Mutating a helical minibinder against a DUF2642 protein

The starting design was a 92-residue helical minibinder, modelled with three of its helices lying against the strands of a DUF2642 domain-containing protein from Bacillaceae. Structures and outcomes here were all computed, so every effect on binding is a prediction rather than a measurement.

Target sequence: MSTNNGGVLDILRKLAPGAPVAEIYLRGKKVPLVNYVTMTGDLVFFNGPNCEVCVFEVADINGVCFLPVEAD

Starting binder sequence: MSAKEVIKKFVKEMIKIKAEMRKAQKEEISPEEQQKKLDELAEKFAKAYKKLKKELGKFLPGRAKAEVLERLMEIFASGGEEEEKEFLKKLQ

Modelled complex:
């Protein structure tokens, strides 16, 4: 059973276009990102560090992190 | 039409849409116009993905279908244009 997708989905639904996002947890792996673009259907779209548009199934996201770690 | 041809058709369309999203973000247009274009392109991408899932179900049992879709989403999650093109070559 995946983590509580209701929590992740609720977080994503509240994001404004361009909202900064430092990383997500995708199936237990950290994926660095830059900002939120939009969400539609089962998919969510972000901008990545290399000017790429990164696409994910929402169900595969285990968590969202908005702030850089303090060690930066 | 084979499973490979279905995958190839929709993946090419999805790659093209991603390229259009990158282009829209570089255009000198208002933030409101940019976001409208991005939302429309994302909708097209999602529709293509949904149709791919439906068409693959005609050829592949659920586990095989899930494995194919998982691999595709890994490419779109982390891949640049070159990784996407290499994936298409392997479908030949």
């Amino acid at each position: 059973m995946s983590t509580n997708n209701g929590g992740v989905l609720d977080i994503l639904r509240k994001l404004a276009p361009g909202a900064p996002v430092a990383e997500i947890y995708l199936r237990g792996k950290k994926v660095p990102l830059v900002n939120y673009v939009t969400m539609t259907g089962d998919l969510v779209f972000f901008n990545g560090p290399n000017c790429e548009v990164c696409v994910f199934e929402v169900a595969d996201i285990n968590g969202v992190c908005f702030l850089p770690v303090e060690a930066d | 039409m084979s499973a490979k041809e279905v995958i190839k058709k929709f993946v090419k369309e999805m790659i093209k849409i991603k390229a259009e999203m990158r282009k829209a973000q570089k255009e000198e247009i208002s933030p409101e116009e940019q976001q409208k274009k991005l939302d429309e392109l994302a909708e097209k991408f999602a529709k293509a993905y949904k149709k791919l899932k439906k068409e693959l179900g005609k050829f592949l049992p659920g586990r095989a279908k899930a494995e194919v879709l998982e691999r595709l989403m890994e490419i779109f999650a982390s891949g640049g244009e070159e990784e996407e093109k290499e994936f298409l070559k392997k479908l030949q």

Binder Met21, Ala42, Phe45 and Tyr49 covered a hydrophobic patch formed by target Leu43, Phe45, Val53 and Val55. In helix 3, binder Phe76 made a backbone-to-backbone hydrogen bond with target Val55. Each step mutated the binder and was compared with the reference, the best design up to that point.

Step 1 was Q25L/L38P/E70Y. Gln25 had hydrogen-bonded to target Asn47, Leu38 had rested on target Val37, and Glu70 had formed a salt bridge with target Arg27. The variant ranked worse. Leu25 reached target Val37 and Tyr70 stayed against Arg27, but both polar links disappeared and Pro38 only grazed the target. Proline lacks a backbone amide hydrogen and may have disturbed helix 2.

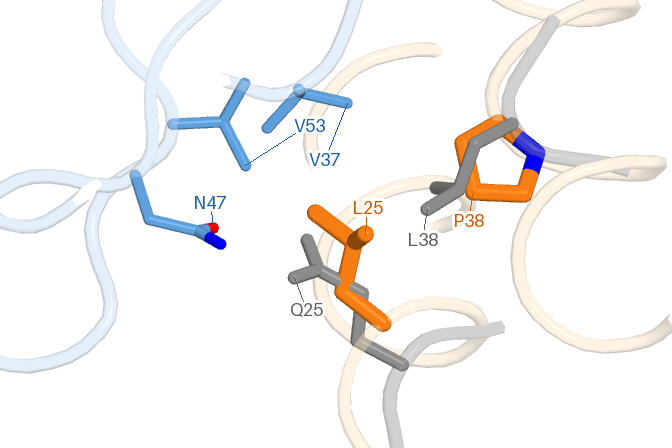
Q25L and L38P near target Val37, Asn47 and Val53, with old side chains gray, new ones orange and target residues blue. Here and below, any dashes link polar atoms that lie close in one sampled model; only those that persist from model to model count as bonds in the text.

In step 2, I7L/Q25A/G79S changed Ile7, which had no lasting target contact, Gln25, the partner of target Asn47, and Gly79, which brushed target Glu52. The mutations were predicted to be harmless. Ala25 gave up the hydrogen bond, suggesting that it was dispensable, although new salt bridges from binder Lys18 and Lys53 may have compensated.

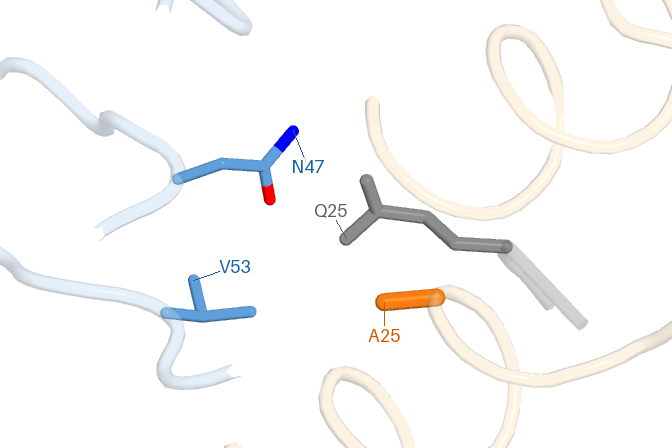
Q25A beside target Asn47 and Val53.

Step 3, E70R/E74D/A77G, altered helix 3, where Glu70 had paired with target Arg27, Glu74 had made no lasting contact, and Ala77 had leaned on target Phe56. This design ranked better and became the reference, carrying all three mutations forward. Asp74 took over the salt bridge, while Arg70 lay against Arg27 despite their like charges. Gly77 gained a backbone hydrogen bond with target Val55, perhaps because losing the methyl group let the helix approach the strand.

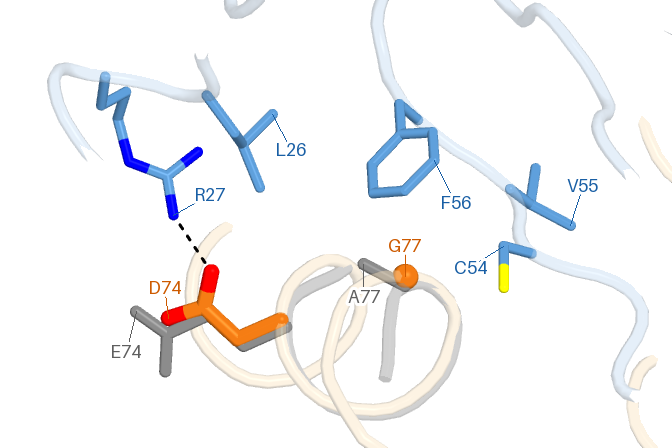
A77G and E74D with target Leu26, Arg27, Cys54, Val55 and Phe56.

Step 4 introduced R22L/A42P/E43N. In the reference, Arg22 skimmed target Cys51, Glu52 and Val53, Ala42 sat on target Phe45, and Glu43 grazed target Thr40. The result was predicted to bind worse. Each new residue made contacts, including a hydrogen bond from Asn43 to target Thr40, but binder Gln35 and Asp39 lost their bonds to target Val37 and Thr38. Again, a proline may have distorted helix 2.

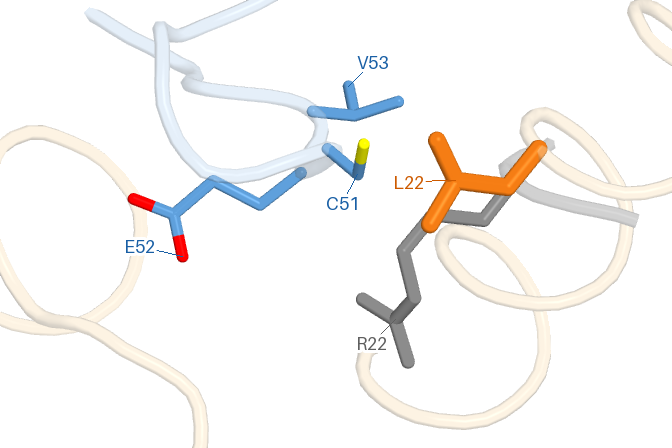
R22L beside target Cys51, Glu52 and Val53.

Step 5, Q34R/R70E/D74E, changed the noncontacting Gln34 and reverted Arg70 and Asp74, both neighbors of target Arg27. The ranking was about the same. The salt bridge returned to Glu70, and Arg34 made no lasting contact. Since this variant kept Gly77, the glycine was the likeliest source of the gain in step 3, though it was never tested alone.

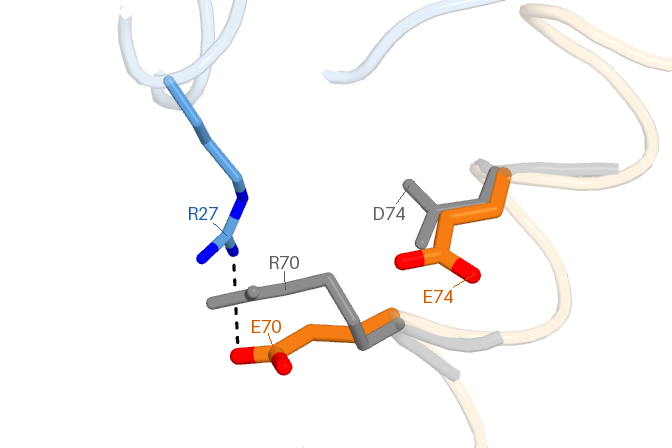
R70E and D74E around target Arg27.

K18H/E43R/D74T followed in step 6. Lys18 had touched target Val53 and hydrogen-bonded to its backbone, Glu43 had grazed target Thr40, and Asp74 had paired with target Arg27. The set was predicted to be harmless. His18 preserved the backbone bond and Arg43 stayed peripheral. Thr74 dropped the salt bridge, which therefore seemed nonessential, although modest hydrophobic contacts appeared elsewhere.

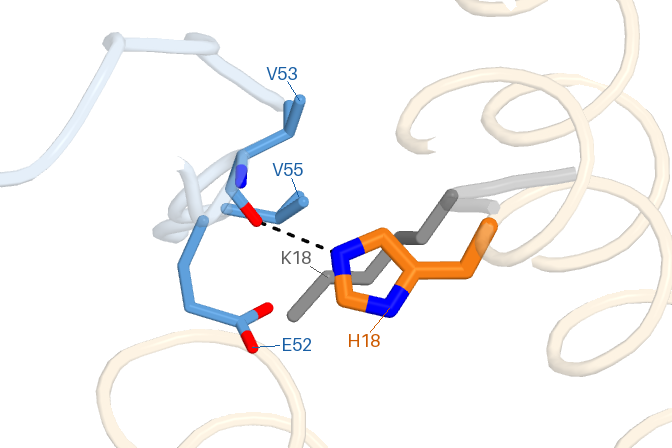
K18H near target Glu52, Val53 and Val55.

Step 7 made R70I/M73W/E81K. Arg70 had lain against target Arg27, Met73 had spanned target Val55, Phe56 and Glu57, and Glu81 had brushed target Glu52. This combination ranked worse. Ile70 lost contact, while Trp73 reached target Leu43 and hydrogen-bonded to target Glu57. However, the backbone bond from binder Phe76 to target Val55 vanished, suggesting that the bulky ring shifted helix 3.

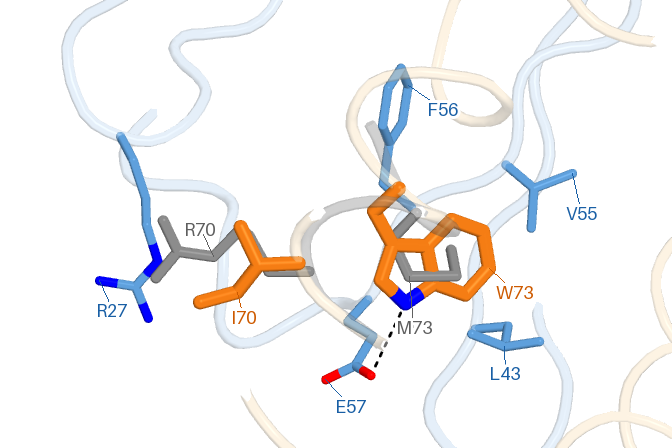
M73W and R70I with target Arg27, Leu43, Val55, Phe56 and Glu57.

In step 8, E13I/Q25A/R70E replaced the noncontacting Glu13, along with Gln25 and Arg70, the partners of target Asn47 and Arg27. Predicted binding was essentially unchanged. Glu70 paired with Arg27, and Ala25 again shed the hydrogen bond as other helix 1 contacts formed. Both positions appeared to allow some freedom.

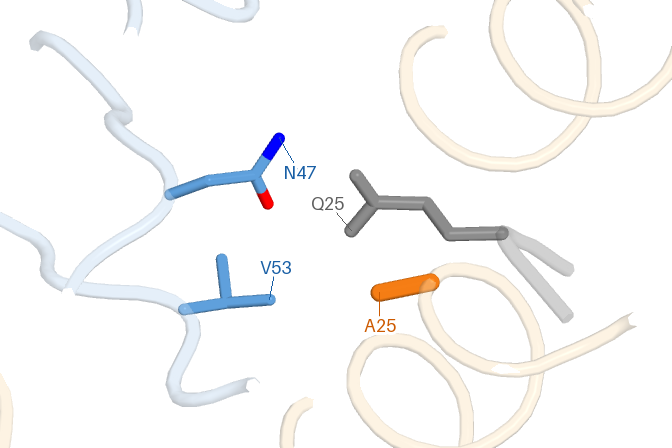
Q25A next to target Asn47 and Val53.

Step 9 was Y49N/M73Y/F76Y. Tyr49 had covered target Leu43 and hydrogen-bonded to target Glu57, Met73 had spanned target Val55 to Glu57, and Phe76 had bonded to the Val55 backbone. The mutations were predicted to be harmful. Asn49 retained only Leu43, Tyr73 bonded to Glu57, and Tyr76 kept the backbone link, but binder Gly77 lost its own. Both a smaller residue at 49 and another ring at 73 could have contributed.

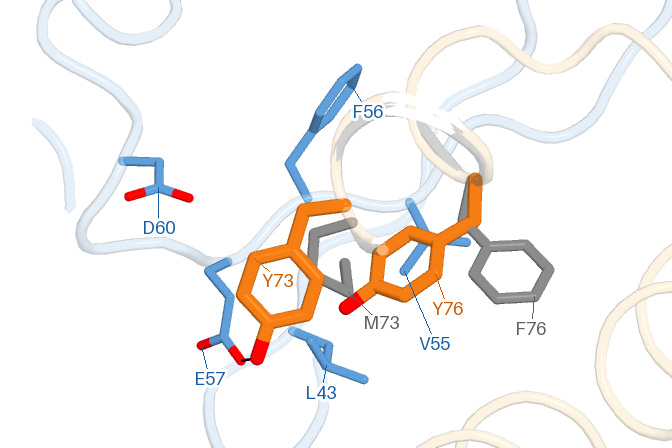
M73Y and F76Y with target Leu43, Val55, Phe56, Glu57 and Asp60.

Step 10 combined R22H/Q25K/G77V. Arg22 had skimmed target Cys51 to Val53, Gln25 had bonded to target Asn47, and Gly77 to the backbone of target Val55. The variant was predicted to bind worse. His22 met target Glu52, and Lys25 bonded to target Asn47 and Cys51. Val77 touched target Cys54 and Phe56 but lost the backbone bond, and binder Lys18 let go of target Val53. The branched side chain plausibly pushed the binder out of position.

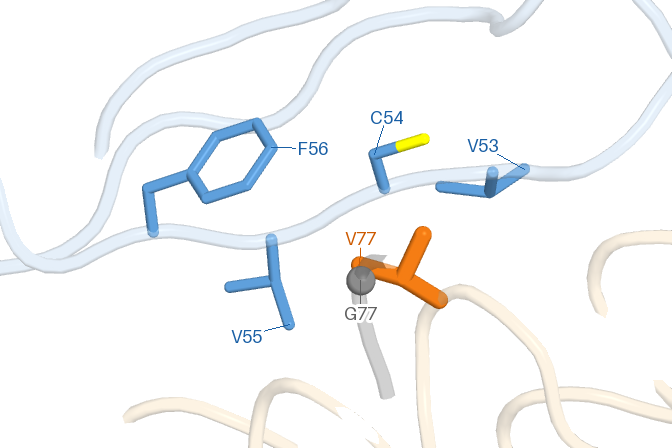
G77V near target Val53, Cys54, Val55 and Phe56, with the old binder laid onto the new pose.

With D74R/G77F/S78V, step 11 replaced Asp74, paired with target Arg27, Gly77, bonded to target Val55, and Ser78, which grazed target Phe56. It ranked worse. Phe77 lay on Val55 and Phe56 without the backbone bond, Arg74 made no lasting contact, and Val78 hardly reached the target. Side-chain contact at 77 again seemed a poor substitute for close backbone approach.

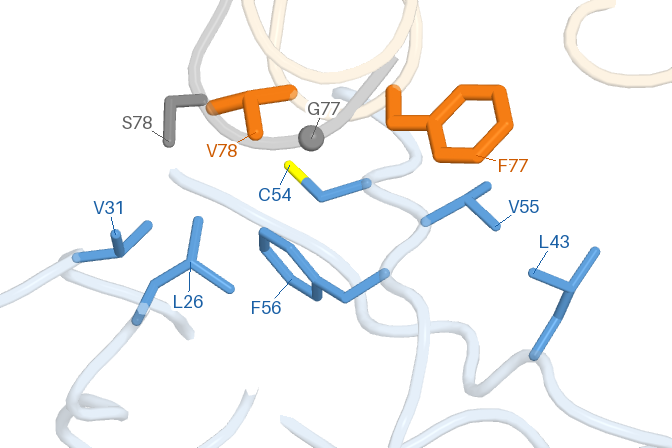
G77F and S78V with target Leu26, Val31, Leu43, Cys54, Val55 and Phe56.

Step 12 tested K18Y/F45N/S78D. Lys18 had bonded to target Val53, binder Phe45 had covered target Leu43, Phe45 and Val55, and Ser78 had grazed target Phe56. The design ranked far worse. It could not be placed reliably on the target, so its contacts were unknown. Putting polar asparagine over the hydrophobic patch was a plausible cause, but the other mutations could have shared the blame.

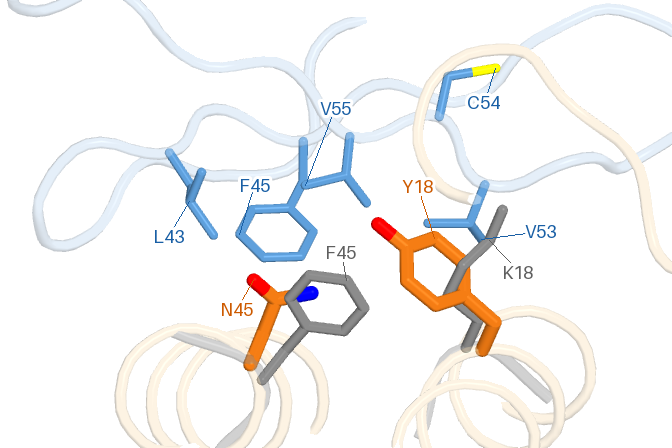
F45N and K18Y near target Leu43, Phe45, Val53, Cys54 and Val55, with the variant laid onto the earlier design's pose.

In step 13, Y49F/F76Y/E81M changed Tyr49, hydrogen-bonded to target Glu57, Phe76, bonded to target Val55, and Glu81, which brushed target Glu52. These were predicted to be harmful. Phe49 still touched target Leu43 and Glu57 but lacked the hydrogen-bonding hydroxyl, and Tyr76 lost steady contact. Steps 9 and 13 both replaced Tyr49 and introduced Tyr76, so those effects could not be separated.

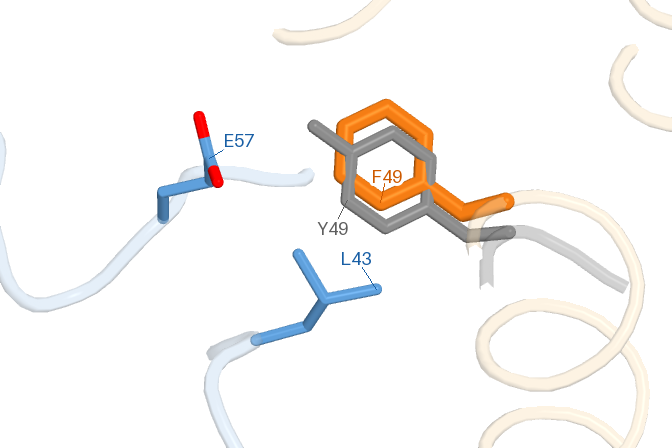
Y49F beside target Leu43 and Glu57.

Step 14 brought F45L/R70L/M73E. Binder Phe45 had covered the hydrophobic patch, Arg70 had lain against target Arg27, and Met73 had spanned target Val55 to Glu57. The ranking held about level. Leu45 kept contact with target Phe45 and Val55, suggesting that an aliphatic side chain could suffice, and Leu70 still touched Arg27. Glu73 paired with Arg27 and bonded to the Glu57 backbone, gains perhaps offset by repulsion from target Asp60.

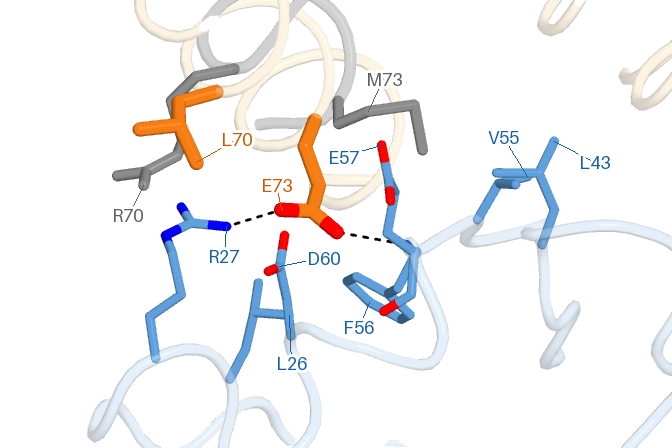
M73E and R70L with target Leu26, Arg27, Leu43, Val55, Phe56, Glu57 and Asp60.

Step 15 was R22K/E43W/K53R. Arg22 had skimmed target Glu52 and its neighbors, Glu43 had grazed target Thr40, and Lys53 had paired with target Asp42. The changes were predicted to be harmless. Lys22 formed a salt bridge with Glu52, Arg53 lost the one with Asp42, and Trp43 remained marginal. One peripheral ion pair had apparently been traded for another.

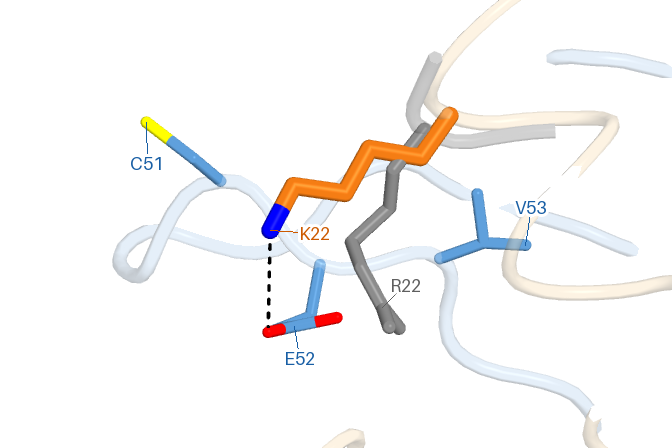
R22K near target Cys51, Glu52 and Val53.

Step 16 introduced M73K/S78L/F87Y. Met73 had spanned target Val55 to Glu57, Ser78 had grazed target Phe56, and Phe87 had no lasting target contact. The variant was predicted to bind better and became the reference. Lys73 formed salt bridges with target Glu57 and Asp60, despite the nearby positive charge of target Arg27. Leu78 reached hydrophobic target Leu26 and Val31, while Tyr87 stayed out of contact. Charge pairing and added hydrophobic burial could each have helped.

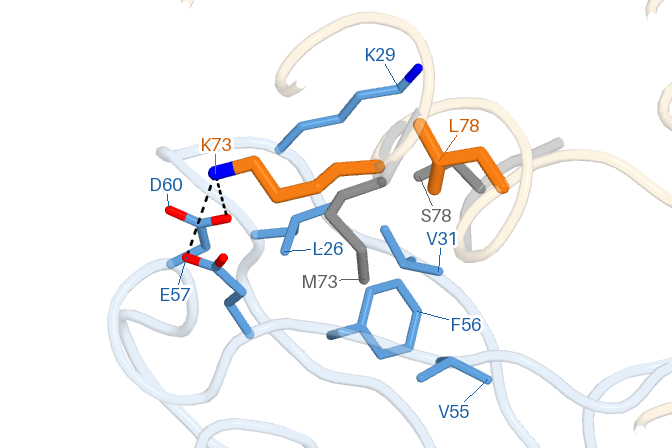
M73K and S78L with target Leu26, Lys29, Val31, Val55, Phe56, Glu57 and Asp60.

That design was the best overall. It carried E70R/M73K/E74D/A77G/S78L/F87Y, had a confidently predicted interface, and ranked far better than the start.

Final binder sequence: MSAKEVIKKFVKEMIKIKAEMRKAQKEEISPEEQQKKLDELAEKFAKAYKKLKKELGKFLPGRAKAEVLRRLKDIFGLGGEEEEKEYLKKLQ

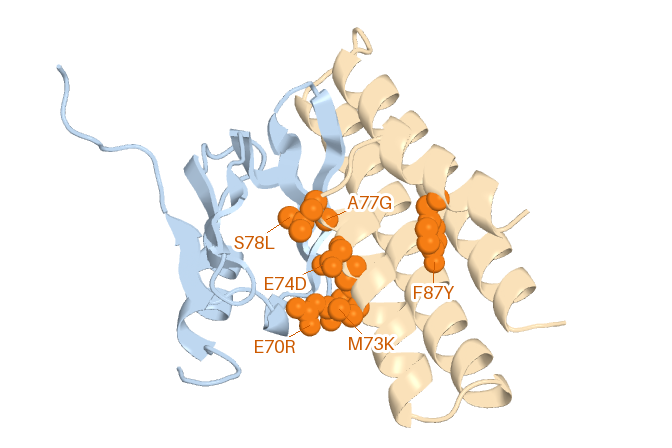
The whole final complex, with the target pale blue, the binder pale orange and side chains that differ from the start as orange spheres.

For this target, the predictions favor hydrophobic cover over Leu43, Phe45, Val53 and Val55, supplied by binder Met21, Ala42, phenylalanine or leucine at 45, and Tyr49, which also bonded to target Glu57. They favor a close approach to the target Val55 backbone through binder Phe76 and Gly77, and a hydrogen-bonding side chain at binder position 18 for the target Val53 backbone. The best design added lysine at 73 for target Glu57 and Asp60, and leucine at 78 for target Leu26 and Val31. Binder positions 25, 43, 70 and 74 were more forgiving.

Although mutations were only tested in groups, the predictions argue against proline in helix 2, bulk at binder position 77, aromatic rings at 73, a polar residue at 45, and replacing Tyr49 together with Phe76. New side-chain contacts generally did not make up for lost backbone hydrogen bonds.